User: The target is a thioesterase domain-containing protein from Flavobacteriales.

Target sequence: MYTLNIKYIDIGINTLVAKMLVSKKLLQPMGYLHGGATIALAESVGSALSIINLNQNNLNVFNIEISANHIRNVRNGIIFANSKIIHKGEKIHFIKINIYNKHKNIISFCKMTNIIIPKKKI

Starting nanobody, numbered sequentially along the chain: QVQLQESGGGLVQPGGSLRLSCIASGRSLSDFVIGWFRQVPGKERTFVSGIDLGSGETYYVNSVKGRFTISRDRAKNTVYLQMNSLKPEDTAVYYCAAINLEETEKYWGQGTQVTVSS

The two are predicted to dock like this:
Amino acid sequence: MYTLNIKYIDIGINTLVAKMLVSKKLLQPMGYLHGGATIALAESVGSALSIINLNQNNLNVFNIEISANHIRNVRNGIIFANSKIIHKGEKIHFIKINIYNKHKNIISFCKMTNIIIPKKKI
Amino acid sequence: QVQLQESGGGLVQPGGSLRLSCIASGRSLSDFVIGWFRQVPGKERTFVSGIDLGSGETYYVNSVKGRFTISRDRAKNTVYLQMNSLKPEDTAVYYCAAINLEETEKYWGQGTQVTVSS
Repeated sequence: MYTLNIKYIDIGINTLVAKMLVSKKLLQPMGYLHGGATIALAESVGSALSIINLNQNNLNVFNIEISANHIRNVRNGIIFANSKIIHKGEKIHFIKINIYNKHKNIISFCKMTNIIIPKKKI
Repeated sequence: QVQLQESGGGLVQPGGSLRLSCIASGRSLSDFVIGWFRQVPGKERTFVSGIDLGSGETYYVNSVKGRFTISRDRAKNTVYLQMNSLKPEDTAVYYCAAINLEETEKYWGQGTQVTVSS
């Protein structure tokens, strides 16, 4: 079991930016960042963005769909996830997440859908 | 459960200052960001500033950078928002929230009114 070690560096209105180190444990056999790790970064950041934007207590956020187009490989260094809510409904958030390197080159374009549902009562 | 209590709101002239306080109780918040949100009537609450109680990292939206400063007093379990150079557009009800960005935990305070008028 590995920890992604995601660090949140900017919170805006409907936006959230995070960074992550590309460590050796996140690499696929050819030495590039695994596409699954990229998706896990995007999902984590997008779900955190949804949580920040909940206006009521006792709600849960669940990711029900995520898609990614991987444009660029990366082997090491710091990568960034820039997320933005593109639709904020009462029960659903649509979020885009761009993942890029320190030179602002896009690594992946991601989109995700979260549903917002009540927590179960204790 | 986490309980949050805001204080420090009031009426101030443009260019003035206020300090908001958010006292947290109930359980350990080391995994939480304490955030300030504000709400104008008819609009949704929007993020203003926050502090990660684990790392100490602070966050500000662009409209308040350089004017607002967030800080904490660990001994008192209190987070402060120092608001300087206040503008009429800062008028809102300010809410404190405790947010675990890795879990689905978020708690709100009751809000405190800030009014900036000439």

Expert: The structures, like every gain, loss or neutral effect, are computed estimates rather than measurements.

User: The first round changes the binder's E to T at position 57 and K to L at position 106. E57 grazes target Y8 and I9, while K106 hydrogen-bonds to the backbone of target I51, I52 and L54. Which way does predicted affinity shift?

Expert: Neither way, so the starting sequence remains the working design. T57 grazes only Y8, and L106 rests against I51 and L54 without the hydrogen bonds. The two effects may be small or may cancel.

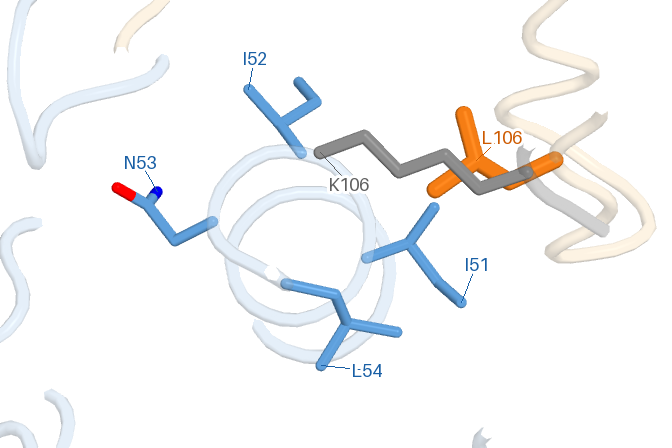
K to L at position 106 near target I51, I52, N53 and L54, with the old side chain gray, the new orange and the target blue. These views use one predicted model apiece and draw its polar contacts as dashes; the text goes by what most predictions agree on, which may be fewer bonds.

User: Next come Y to L at position 59 and E to L at position 103. Y59, in CDR2, lies along target Y8 through I11 and hydrogen-bonds to the Y8 backbone; E103 has no steady contact. Favourable or unfavourable?

Expert: Strongly unfavourable in the prediction, with no reliable pose. Losing the tyrosine's contacts is the likelier cause, though this pair cannot establish that.

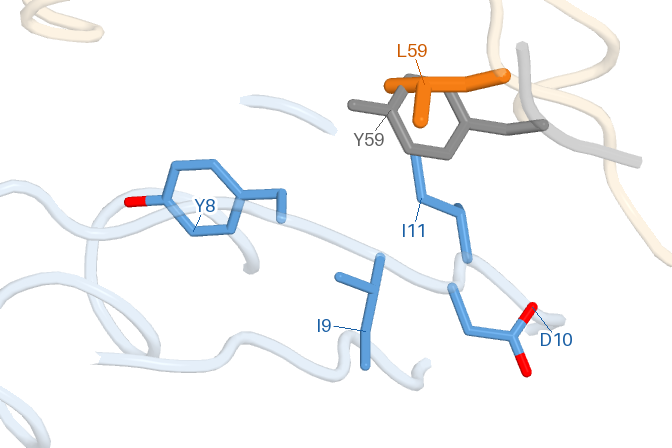
Y to L at position 59 beside target Y8 through I11.

User: Does predicted binding rise with T to K at position 58 and E to R at position 103? Neither original residue steadily touches the target.

Expert: Yes, it rises, and both enter the working design. Neither new residue makes a steady contact, so contacts do not explain the gain, and neither substitution can be credited alone.

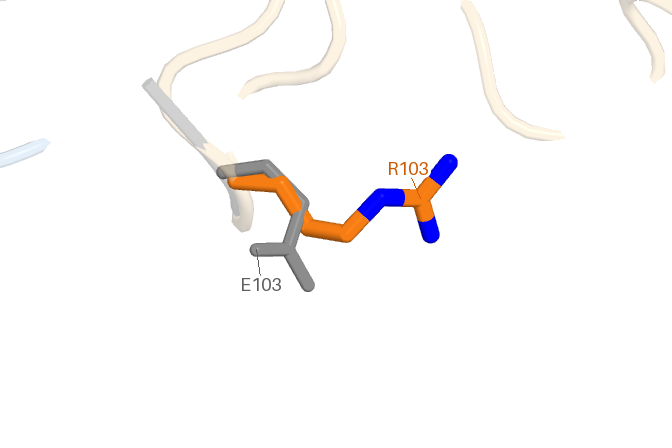
E to R at position 103, with no target residue close enough to show.

User: Does Y to S at position 59, replacing the ring that lies along target Y8 through I11, tighten or loosen the modelled complex?

Expert: It loosens it greatly, leaving no dependable pose. Serine keeps a hydroxyl but is probably too short to reach the Y8 backbone or cover that strand.

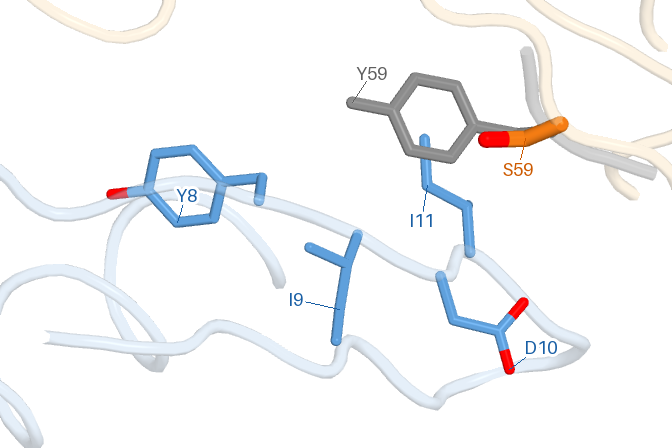
Y to S at position 59 beside target Y8 through I11.

User: I99, in CDR3, just brushes target I51. If the working design acquires I to L at position 99, where would binding move?

Expert: Downward, the model predicts. L99 has no steady contact, although binder T104 gains one with target S47. Isoleucine's branching may support the loop better.

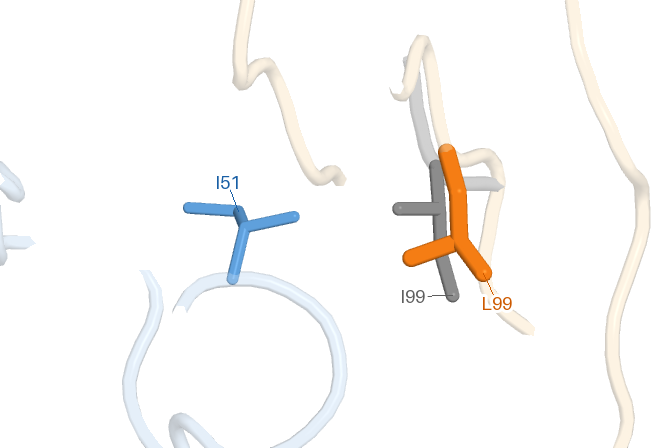
I to L at position 99 near target I51.

User: Predict the shift in affinity for Y to I at position 59, where tyrosine hydrogen-bonds to the target's Y8 backbone.

Expert: Sharply downward; no pose is predicted with confidence. Hydrophobic character alone seems insufficient, since isoleucine lacks both the flat ring and the hydroxyl.

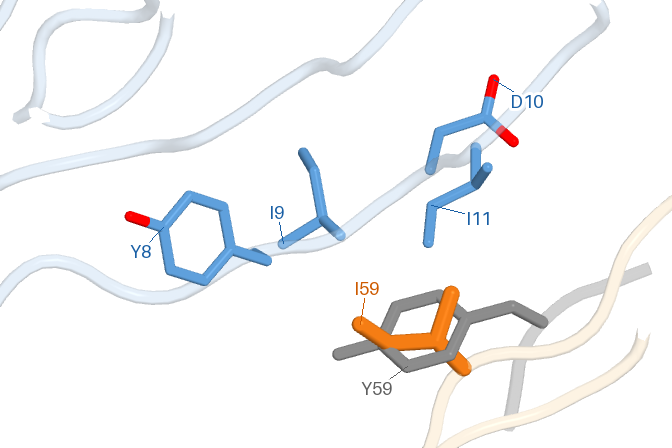
Y to I at position 59 beside target Y8 through I11.

User: E105, in CDR3, lightly touches target K119. Is E to D at position 105 favourable?

Expert: It looks neutral in the model and is not kept. D105 forms a salt bridge with K119, but such pairs can add little when water competes for the charges.

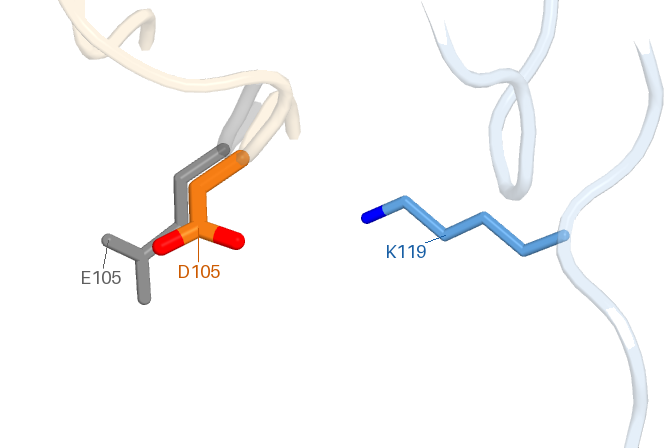
E to D at position 105 near target K119.

User: Does predicted binding rise after Y to M at position 59, the residue covering target Y8 through I11?

Expert: No, it falls steeply, with no trustworthy pose. Methionine is long, but its flexible chain probably cannot replace a rigid ring bearing a hydrogen-bond donor.

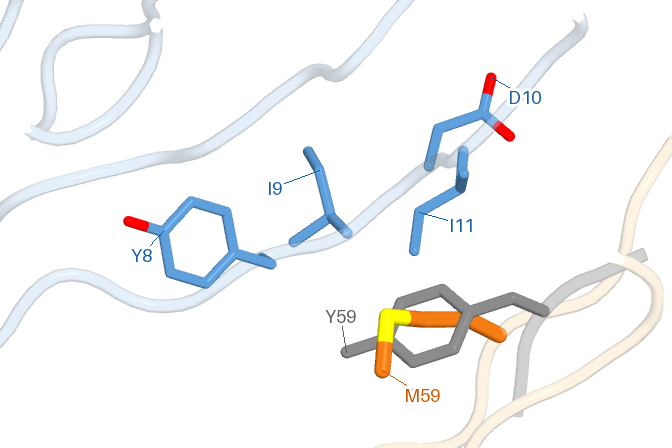
Y to M at position 59 beside target Y8 through I11.

User: This round takes E to T at position 57 alone; E57 skims target Y8 and I9. Does the modelled complex tighten or loosen?

Expert: It tightens, and T57 joins the working design. T57 only skims Y8, while binder T104 picks up contact with target N60. Removing a negative charge near target D10 may help. The first round's flat result could mean that L106 offset this gain, though the background also differed.

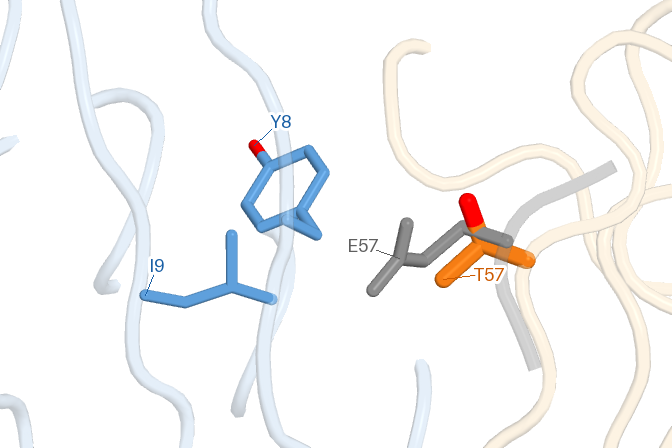
E to T at position 57 near target Y8 and I9.

User: Suppose the working design acquires R to Y at position 103 and K to E at position 106. R103 brushes target I51, and K106 bonds to the backbone of I51, I52 and L54. Where would binding move?

Expert: Far downward, by prediction, and the pose shifts. Y103 grazes target T3, and E106 only grazes I51, L59 and K119. Binder T104 loses target N60 and V61, while binder R45 and W108 reach N57. Glutamate cannot donate hydrogen bonds to backbone carbonyls as lysine does, a plausible cause, but Y103 may share the blame.

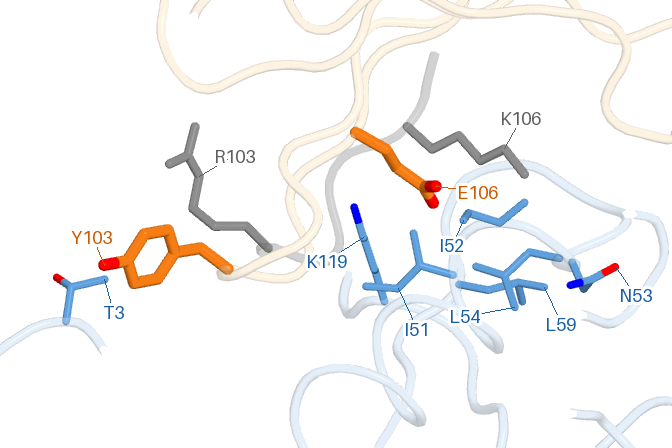
R to Y at position 103 and K to E at position 106, with target T3, I51 through L54, L59 and K119.

User: E102, in CDR3, has no lasting target contact. Which way does E to A at position 102 shift predicted affinity?

Expert: Neither way, so E102 stays. A102 makes no steady contact either. Binder T104 loses its contacts with target N60 and V61, suggesting that they contribute little.

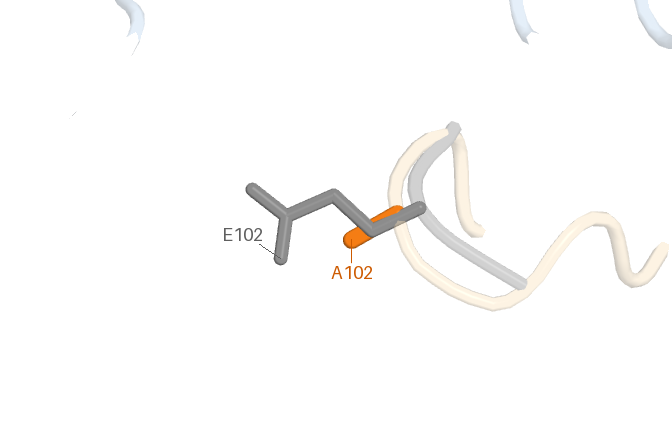
E to A at position 102, with no target residue close enough to show.

User: T104 sits against target I51, N60 and V61, hydrogen-bonding to N60 and, through its backbone, to K119. Is T to L at position 104 favourable or unfavourable?

Expert: Favourable in the prediction, and it is carried forward. L104 settles against target S47 and I51, and binder K106 now also leans on I51. Extra nonpolar contact with this helix apparently outweighs the lost hydrogen bonds.

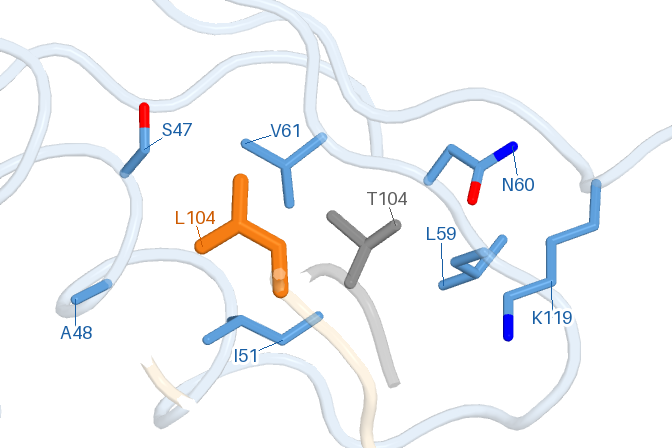
T to L at position 104, with target S47, A48, I51, L59 through V61 and K119.

User: Y59 still spans target Y8 through I11. Does modelled binding rise after Y to T at position 59?

Expert: No, it falls a long way. T59 keeps D10 and I11 but loses Y8, I9 and the hydrogen bond. Binder V61 loses target G12, though L104 gains A48. Threonine seems too short to span the strand.

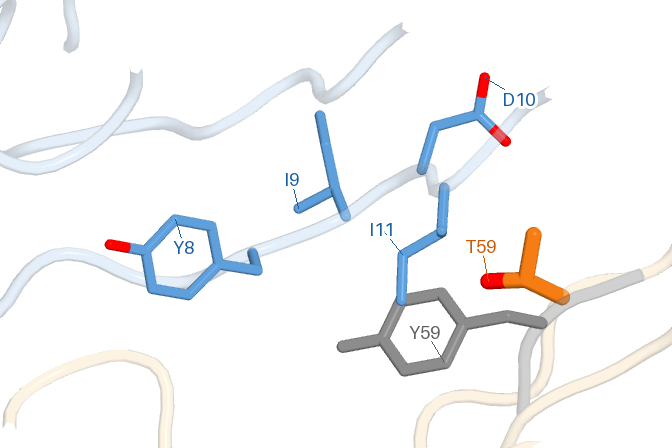
Y to T at position 59 beside target Y8 through I11.

User: Does I to D at position 99, at the edge of target I51, tighten or loosen the modelled complex?

Expert: It loosens it. D99 grazes I52, binder V61 loses target I13, and K106 loses its bond to the L54 backbone. A charge may suit this nonpolar patch poorly, but since leucine also does worse, shape probably matters too.

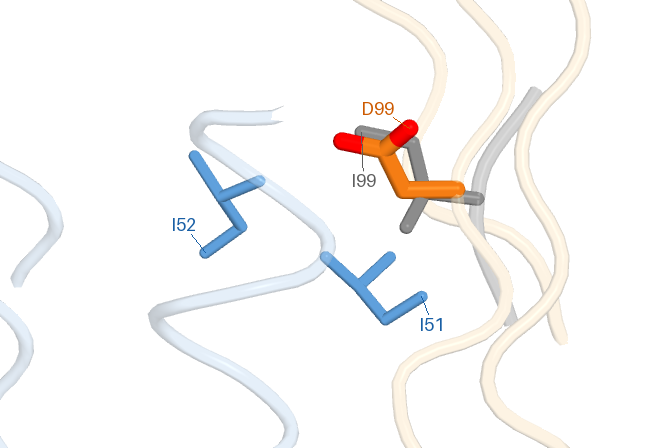
I to D at position 99 near target I51 and I52.

User: If the working design takes Y to A at position 59, against the target's Y8 to I11 strand, where would binding move?

Expert: Steeply downward in the model, with no credible pose. A methyl group presumably leaves most of that strand uncovered.

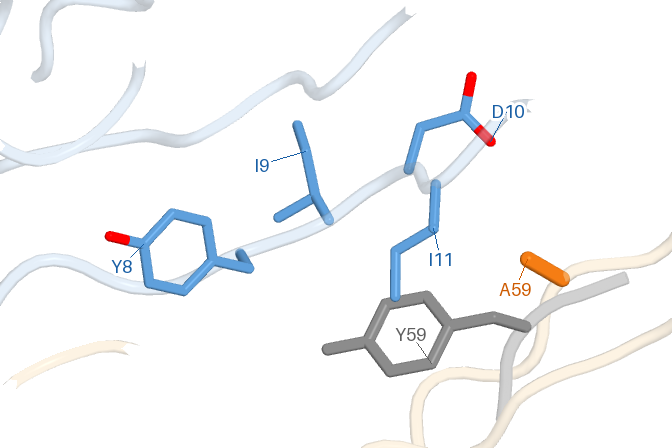
Y to A at position 59 beside target Y8 through I11.

User: Predict the shift for Y to E at position 59 with L to G at position 104. Y59 lies along target Y8 through I11, and L104 against S47 and I51.

Expert: Predicted affinity drops greatly, and no reliable pose emerges. Glutamate would put a negative charge near target D10, and glycine removes the side chain facing the helix; their effects cannot be separated.

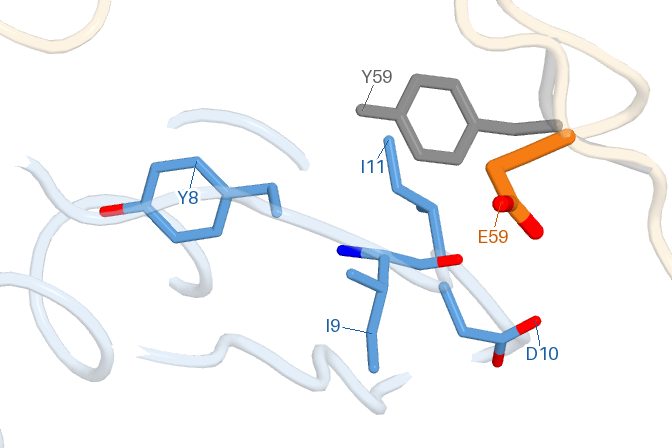
Y to E at position 59, overlaid on the earlier design's pose, beside target Y8 through I11.

User: Which design is best overall?

Expert: The working design with T57, K58, R103 and L104. It has a confidently modelled interface and is predicted to bind far better than the start.

Final sequence: QVQLQESGGGLVQPGGSLRLSCIASGRSLSDFVIGWFRQVPGKERTFVSGIDLGSGTKYYVNSVKGRFTISRDRAKNTVYLQMNSLKPEDTAVYYCAAINLERLEKYWGQGTQVTVSS

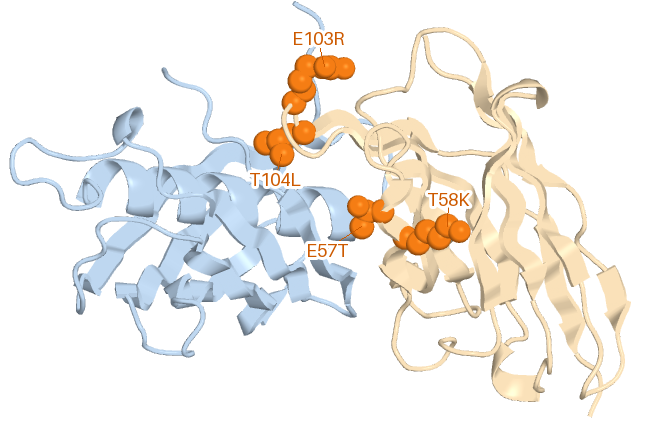
The final complex, with the target pale blue, the binder pale orange and changed side chains as orange spheres.

User: What does this target want from a binder?

Expert: Above all, the predictions favor tyrosine at position 59, covering the target's Y8 to I11 strand and bonding to its backbone. Every replacement tried fares far worse, though none is aromatic.

On the target's helix, they favor nonpolar side chains: L104 against S47 and I51, with the unvaried L101 and F37 against I52. Lysine at 106 supplies hydrogen bonds to the backbone at the helix's end. Other unvaried binder residues complete the interface: F47 on target I11, V61 on G12 and I13, R45 and W108 on N55, and E44 paired with K88.

Away from the main contacts, they favor threonine over glutamate at 57, and K58 with R103 as a pair. They argue against smaller or nonaromatic residues at 59, leucine or aspartate in place of I99, and E106 combined with Y103.